Mutating an antibody Fv against a Nocardia DUF6301 protein

The target was a DUF6301 family protein from Nocardia. Its site combined a group of strands and loops rich in lysine and arginine with a patch where a helix and a nearby loop presented tryptophans.

Target sequence: MENQLRLSADYDGAVRIATLAAGFDWTWYIDKDLQRFCDAAGWTITGSTKRHDALRTDLRIQSRSAKVGFVKRMFDDIYLPVTDPGDESLPWEQRQTALINTFAAVGDRLIDALGPPTRHEPGEDKAEDEALLWDRHRVWIRLEFGWREICLRLASAQWQAIADAEEKYNAGHW

Starting Fv: VH: EVQLVESGGGLIQPGGSLRLSCVVSGFTISKYDMSWIRQAPGKGLEWVSVIKIDGSIYYADSVKGRFTISRDSSQNTLYLQMNSLRAEDTAVYYCARSGRYSWAWGQGTLVTVSS VL: DIQMTQSPSPLSASVGDRVTITCQASQDIDDYLNWYQQKPGKAPKLLIHDVIMLDAGVPSRFSGSGSGTDFTFTISSLQPEDIATYYCQQYYSPPYTFGGGTKVEIK

Modelled complex:
């Protein structure tokens, strides 16, 4: 029998938000999208600055803060934890195992709901490099590693193009 | 999981040199701004230096000309070369991944500069 | 260099009290401000980044607000485990300066 150490996660919530995002009519104008998306998700905007809006989510985890991001003052992504962070009382290697197992488990649920990823960014030796990507109508849905958690990123084409350009530059840099 | 581990601290006489290392795991060091921060015993936090993604480097005035930050991407390691050490450089030195969304810190390494 | 002026320092309060710490920058830093918690013998822990953004796993009793030069950190109901020193830090431009810290104690 396989022993599966995992983070506390909201699998159903992750699938629901990814599915919602896949069908959402994104414009990437914050005045048109943000409140409308929050209303559809059952979320609340709890604070705003020039670069950020803080969101309270409905996911069944303790980490119920999602983040709105901007690049060059353009609304370009939402970052949503779908797990709590790992148990710091555990040895580092067990925390790493829990991250990897949970990424795979959330990924399986998203594949069941959305089909195969449009793109897989394979991890090198570092956990934070792996991502599963679905290219949908005006949104990239990304399953990624955060610092100590697994997250969904809902990203504009602009966000994804910048990320791709940075990766190409880093891969070519000597 | 992101982890940062500092080493190389110790007791040194004034005027001496030390090299601190910070080995990171869970991320690629060259994809982030990396900082050193220090805290003298019983005192507050003082930022020391940063090396940014694009390779630009900045220092606090108190260490400029004496300290050198560098990184080795093949070893996933950040360094702080500390020369011409003074008693006021006595502190716990922290390595931090700095920048957008997340500042992650190591546990620190103690440097004591005393006769 | 951008100076960060933090007050009060120190602060004593009772369990359940609302605690407010302020941080003032000597020039406009937009929203490039972080709040840290440090317990004795431990490294600083990020609680809030970019004024309002709670780090993962941080309890909702912690919050931040402000913009430009004036920033506020609030604990809505102080708990015994919140005994610590709290620091603000700007990262708008190097040097990335810290406030002087606020030691929060239980009465």

Every structure and outcome described here was predicted in silico, and none was measured. Binder residues carry the prefix VH or VL, target residues carry none, and numbering is sequential along each chain.

In the starting model, the VL loops lay across the target's G47 to A54 stretch and reached K67 and E149. The N-terminus of VH met W92, R95 and W147. Each mutant was built on the current lead, initially this starting Fv, and compared with it.

VL D50R, in CDR-L2, gave a large predicted loss. The aspartate had formed a salt bridge with R51 and had both hydrogen-bonded to H52 and rested against it. With arginine, the Fv could not be placed reliably on the target. The likely trouble was that a complementary charge had become a longer, positive side chain facing another arginine.

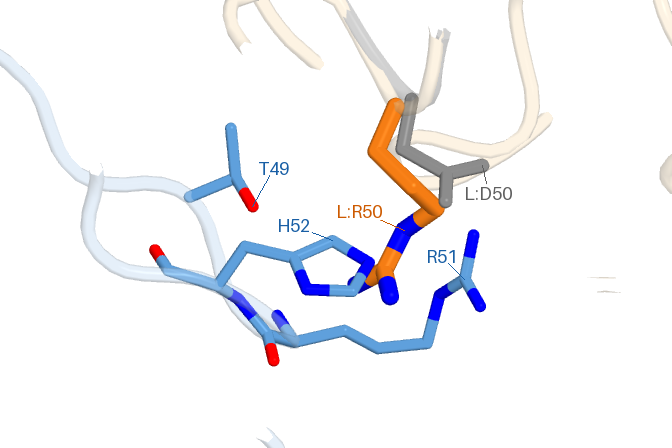
VL D50R laid onto the earlier pose, with the old side chain in gray, the new one in orange, and target T49, R51 and H52 in blue. Here and below, any dashes link polar atoms that lie close in one sampled model; the text follows the consensus of the predictions, so the two can differ.

VH Y32F, in CDR-H1, left computed binding about the same. Neither ring held a steady contact with the target, so the tyrosine hydroxyl apparently had no interface role to lose. The tyrosine stayed.

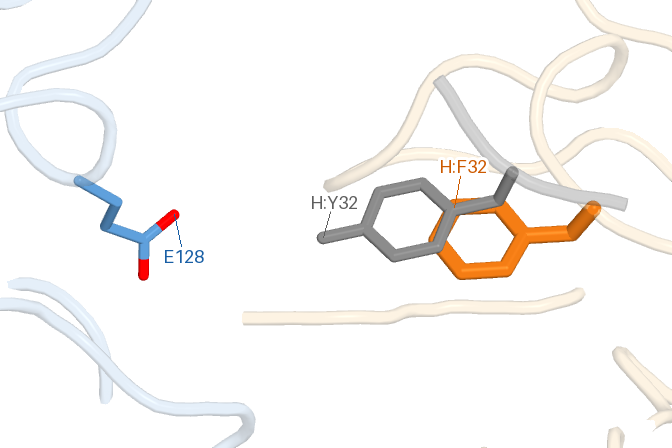
VH Y32F, shown with target E128.

VL A56M, in CDR-L2, was strongly disfavored by the calculation. The alanine's methyl group had sat against E149, whereas the methionine mutant had no dependable binding geometry. A long, flexible side chain may have needed more room than this spot offered.

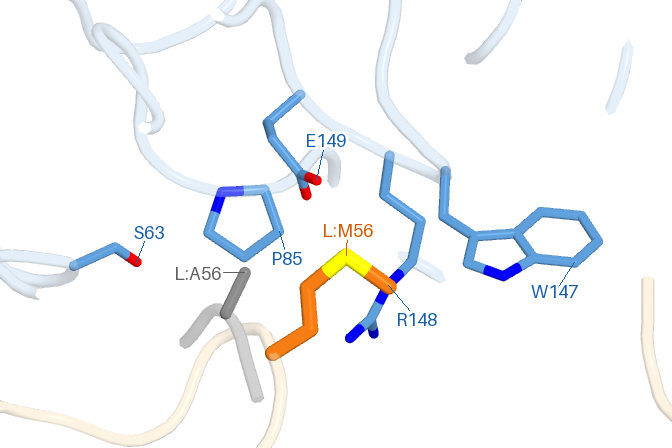
VL A56M among target S63, P85, W147, R148 and E149.

With VL A56V, computed binding went up. Valine kept the contact with E149 and also reached P81 and P85. Proline rings offer nonpolar surface, and a short, branched side chain plausibly covered it without demanding much extra space. Elsewhere, VH R100 came close to the like-charged R51, a possible cost that did not cancel the gain. This mutant became the current lead.

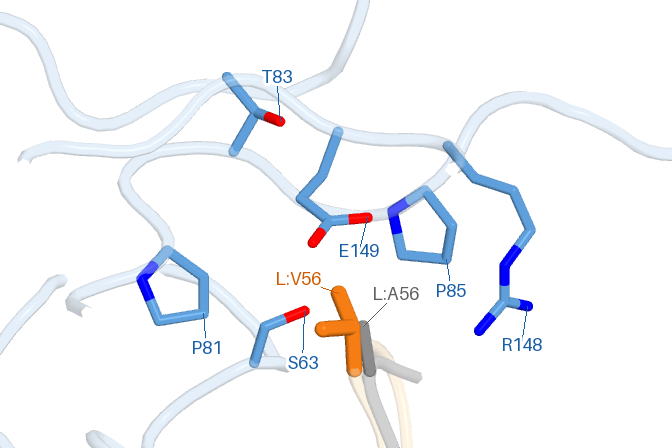
VL A56V with target P81, P85 and E149 among the surrounding residues.

VL V56E was predicted to destabilize the complex severely. In place of valine's packing against P81, P85 and E149, there was no trustworthy pose to inspect. Glutamate would have brought a negative charge beside E149, but since neutral methionine had also fared badly here, length may have mattered as much as charge.

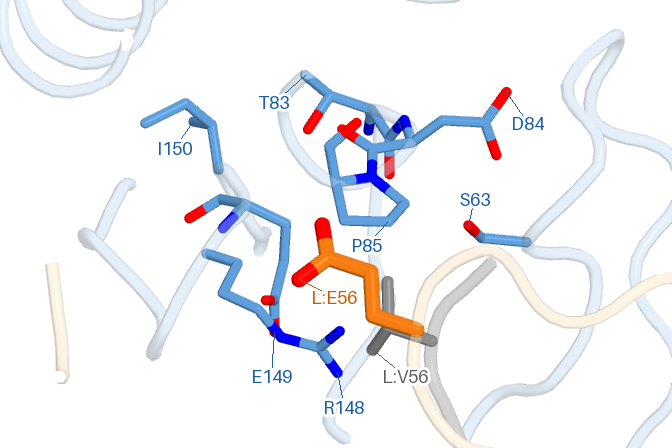
VL V56E superimposed on the earlier pose, near target D84, P85, R148 and E149.

VH A104L + VL V56K was expected to be a much weaker binder. In the current lead, VH A104 of CDR-H3 touched W147, while VL V56 lay against the prolines and E149. The double mutant found no convincing placement, and the loss could not be assigned to either mutation alone. Lysine might have looked like a partner for E149, yet the result was consistent with long side chains fitting poorly at VL 56 whatever their charge.

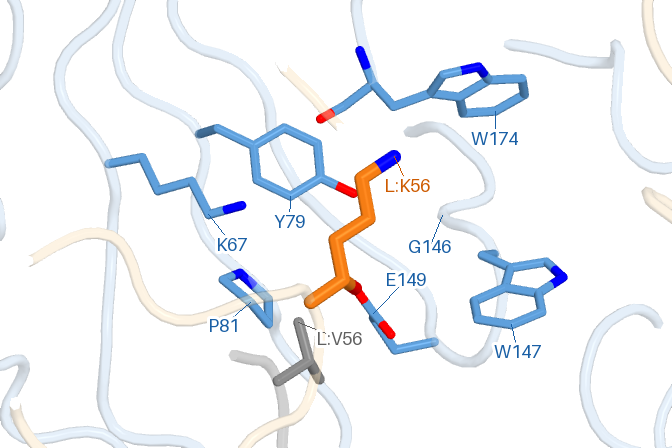
VL V56K, drawn with target residues including K67, P81, W147 and E149.

VL L54N, in CDR-L2, made no appreciable difference to predicted binding. Leucine had only grazed S65 and K67, and asparagine grazed S65 alone. With so little of the side chain engaged, exchanging a hydrocarbon for an amide of similar size seemed to matter little. The mutation was not kept.

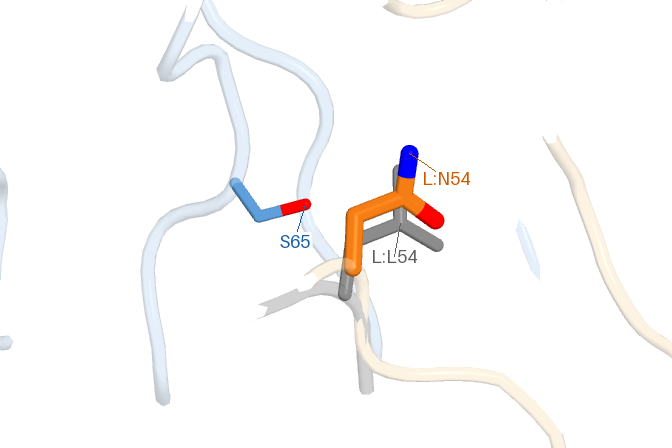
VL L54N beside target S65.

The calculation was indifferent to VH A104V. Valine leaned on W147 as alanine had, so there was apparently room for a somewhat larger nonpolar group, but it found no new partner. The current lead still differed from the start only by VL A56V.

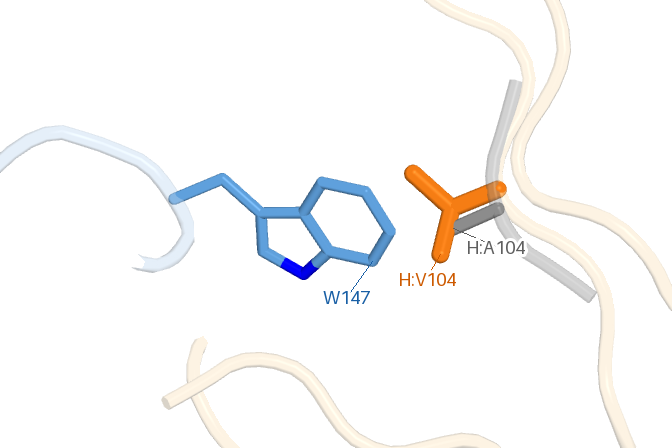
VH A104V next to target W147.

VH R97W, at the base of CDR-H3, produced a predicted gain. Arginine had made only glancing contact with W147, whereas tryptophan packed against it. A broad, rigid indole is a natural partner for another indole, and burying that aromatic surface probably helped. In addition, VH Y101 settled against K67, and VH R100 was no longer close to R51, so part of the benefit may have been indirect. The mutation joined VL A56V in the current lead.

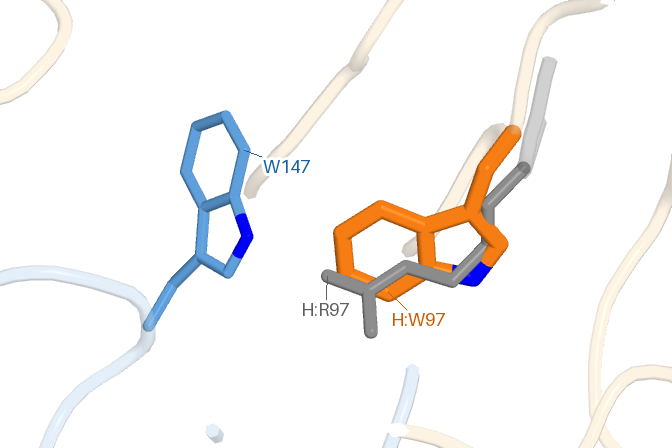
VH R97W together with target W147.

Computed binding went down sharply with VL D30W, in CDR-L1. The aspartate had been salt-bridged to K50, and the mutant could not be docked with any certainty. Tryptophan removed the charge and added considerable bulk, either of which might have been responsible. The side chain that had suited an aromatic neighbour seemed a poor match for this lysine.

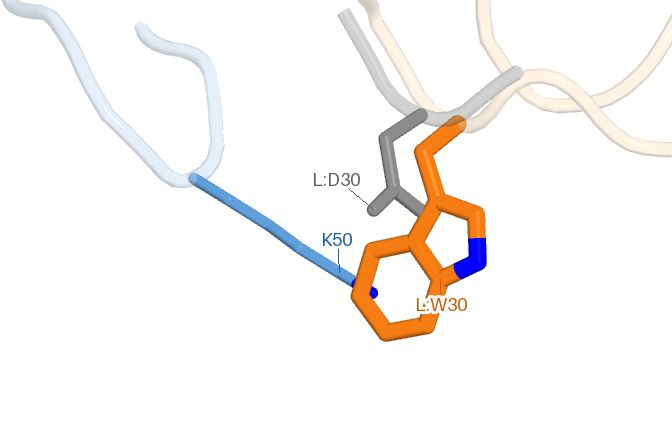
VL D30W overlaid on the earlier pose, with target K50.

VL D55W, in CDR-L2, led to a heavy predicted loss. In the current lead this aspartate paired with R148, and without it the model gave no reliable arrangement of the complex. Tryptophan can stack on arginine, and W147 was nearby, but neither possibility appeared to make up for a compact salt bridge.

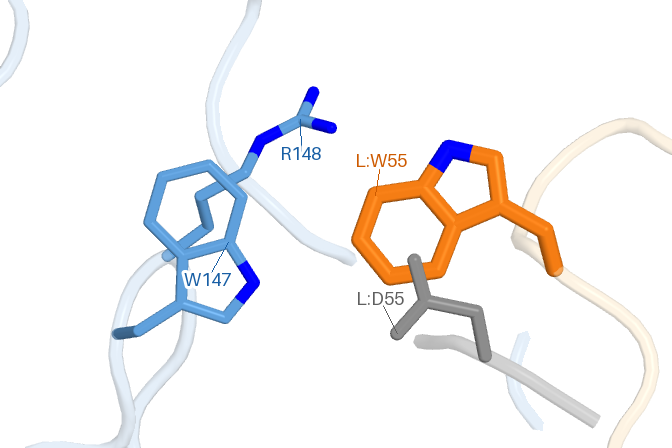
VL D55W near target W147 and R148.

VH G99A, in CDR-H3, came out about level with the current lead in the calculation. Glycine had no persistent target contact, while the added methyl group reached W147. The contacts did not explain why this brought no benefit, though a small addition to an already covered ring may be worth little. Glycine was retained.

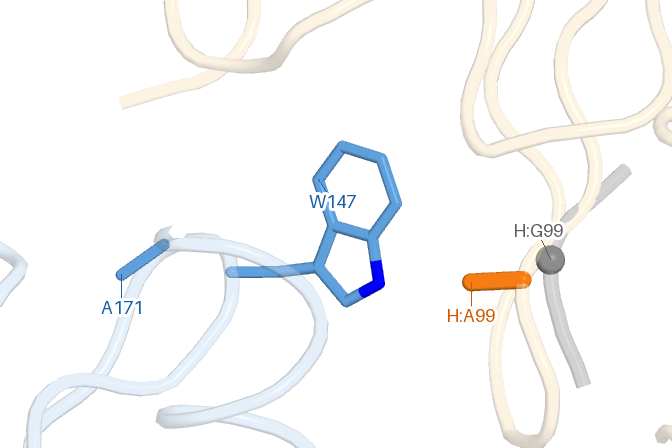
VH G99A with target W147 and A171.

VL M53F + VL V56A, both in CDR-L2, was predicted to destabilize the complex greatly. Phenylalanine touched the same residues as methionine, namely H52, D53, A54 and K67. Alanine kept P85 but lacked valine's packing on E149 and its backbone hydrogen bond to R148. Neighbouring contacts also gave way: VL D50 lost its hydrogen bond to H52, VL I52 came off H52, and the VL G57 backbone lost its bond to S63, although VH F27 gained contact with W147. Undoing the earlier valine gain probably contributed, and a rigid ring may have displaced the loop, but the two effects were not separated.

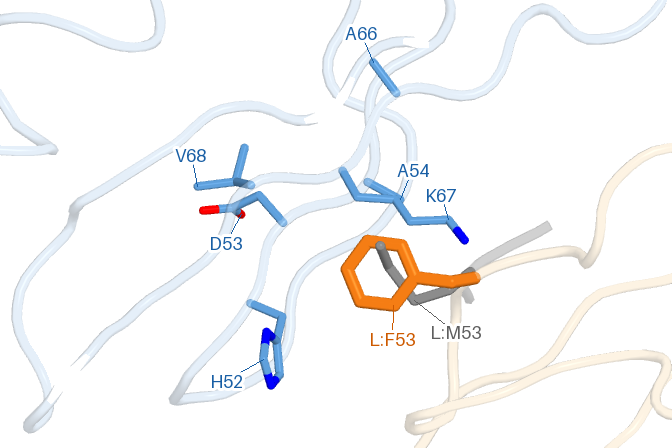
VL M53F amid target H52, D53, A54, A66, K67 and V68.

The calculation strongly disfavored VL D31E + VL D50M, which altered CDR-L1 and CDR-L2 together. Both aspartates had formed salt bridges with R51. Glutamate still hydrogen-bonded to T49 and lay against T49 and R51, but it lost the salt bridge and bonded to the backbone of K50 instead of that of R51. Methionine kept only the packing on H52. VL D30 picked up a salt bridge to R51, while VL Y32 and VL Y91 lost their contacts with that arginine and VL V51 left T49. Neither mutation was tested alone, but together they suggested that R51 needed precisely placed carboxylates, with nearby negative charge being insufficient.

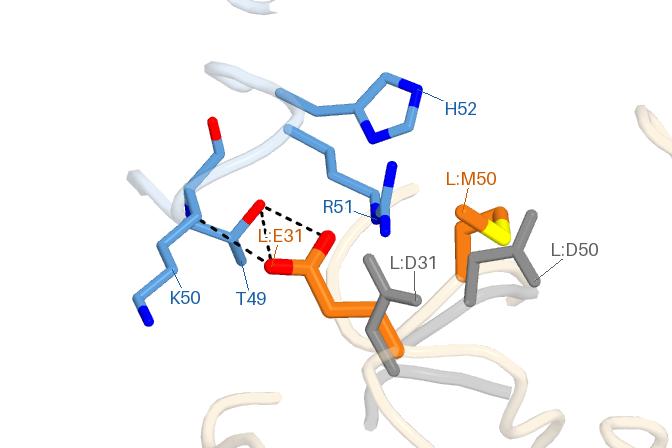
VL D31E + VL D50M, with the old binder laid onto the new pose beside target T49, K50, R51 and H52.

VH K31I, in CDR-H1, was predicted to be neutral. Neither side chain engaged the target consistently, which probably explained why removing a charge had so little effect. VH F27 gained contact with W147 and VL V51 lost contact with T49, with no net advantage, and the mutation was set aside.

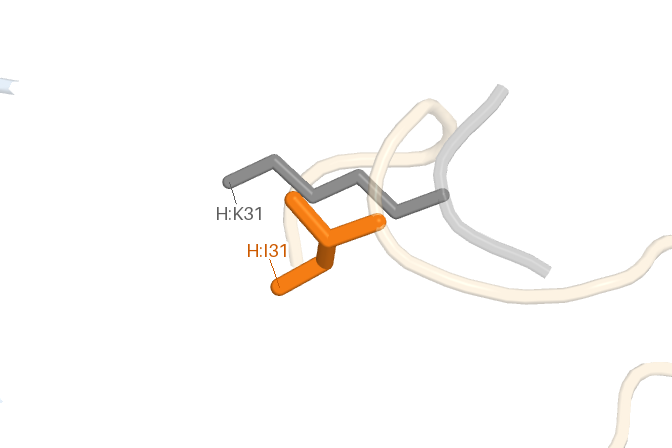
VH K31I, with no target residue close enough to be drawn.

For VL Y32F, in CDR-L1, computed binding held steady. Phenylalanine lay against R51 just as tyrosine had, suggesting that the ring supplied the contact and the hydroxyl was dispensable. The current lead was unchanged.

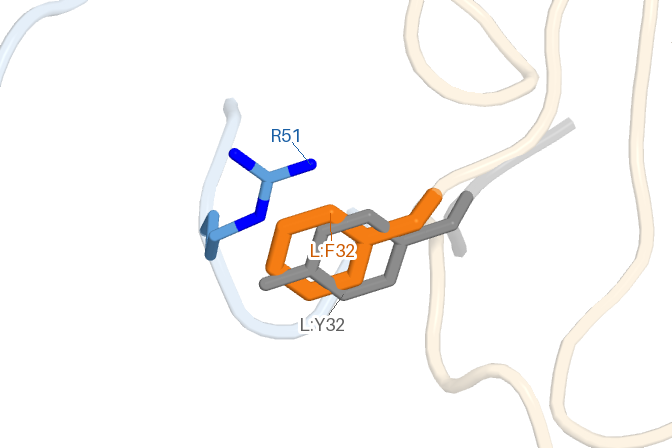
VL Y32F alongside target R51.

VH R100D + VL V51A was expected to be a stronger binder. Neither arginine nor aspartate at VH 100, in CDR-H3, had a steady target contact, and shortening VL 51, in CDR-L2, removed its packing on T49. The new contacts appeared elsewhere: VH E1 reached L99, the VH V2 backbone hydrogen-bonded to R95, and VH F27 met W147. Meanwhile, the backbone bond from VH E1 to E128 disappeared, as did the packing of VH Y101 on K67 and VH S102 on W147. These exchanges did not clearly explain the gain. A more negative Fv may have suited the basic site, but neither mutation could be credited alone. Both were carried forward.

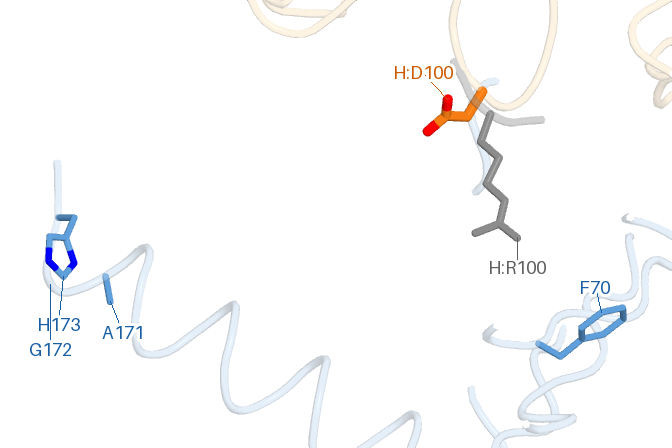
VH R100D with target F70, A171, G172 and H173.

The best design overall therefore carried VH R97W + VH R100D + VL V51A + VL A56V, and it showed a large predicted gain over the starting Fv.

Final Fv: VH: EVQLVESGGGLIQPGGSLRLSCVVSGFTISKYDMSWIRQAPGKGLEWVSVIKIDGSIYYADSVKGRFTISRDSSQNTLYLQMNSLRAEDTAVYYCAWSGDYSWAWGQGTLVTVSS VL: DIQMTQSPSPLSASVGDRVTITCQASQDIDDYLNWYQQKPGKAPKLLIHDAIMLDVGVPSRFSGSGSGTDFTFTISSLQPEDIATYYCQQYYSPPYTFGGGTKVEIK

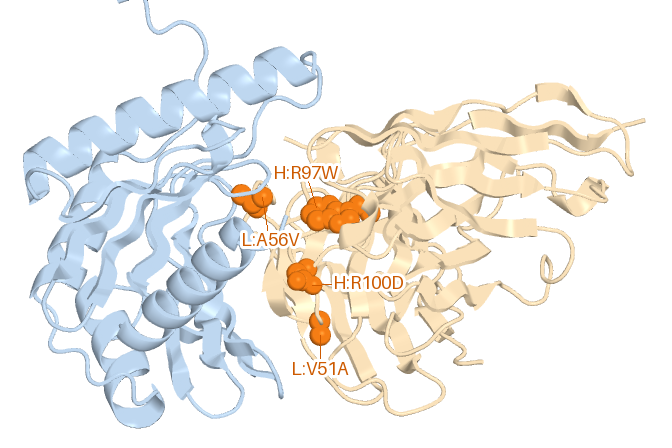
The whole final complex, with the target in pale blue, the binder in pale orange, and side chains that differ from the start as orange spheres.

Taken together, the predictions favored short acidic side chains facing the target's basic residues. VL D31 and VL D50 held R51, supported by a hydrogen bond from VL Y91 and an aromatic ring at VL 32, where tyrosine and phenylalanine served equally. VL D55 paired with R148. Aspartate was also preferred to tryptophan at VL 30, although its bridge to K50 was not among the final contacts.

Nonpolar packing was favored where the size fitted. VL I52 and VL M53 covered the strands around H52 and A54, and compact, branched valine was the best residue tried at VL 56, beside E149. W147 was better matched by tryptophan than by arginine at VH 97, and in the final model VH V2, VH F27 and VH Y32 also gathered around it. Framework residues contributed contacts that were never tested by mutation, with the VH N-terminus on W92 and R95, and VL G57, VL V58 and VL S60 hydrogen-bonding along the Q62 to R64 loop.

The predictions argued against replacing the salt-bridging aspartates with positive or bulky residues, and against long side chains at VL 56. Phenylalanine at VL 53 and glutamate at VL 31 remained suspect, having appeared only in disfavored pairs. Single changes at VH 31, VH 32 and VL 54, and small additions at VH 99 and VH 104, offered no computed advantage. The favored binder kept its carboxylates on the basic loops, a small branched residue at VL 56 and a broad aromatic face against W147.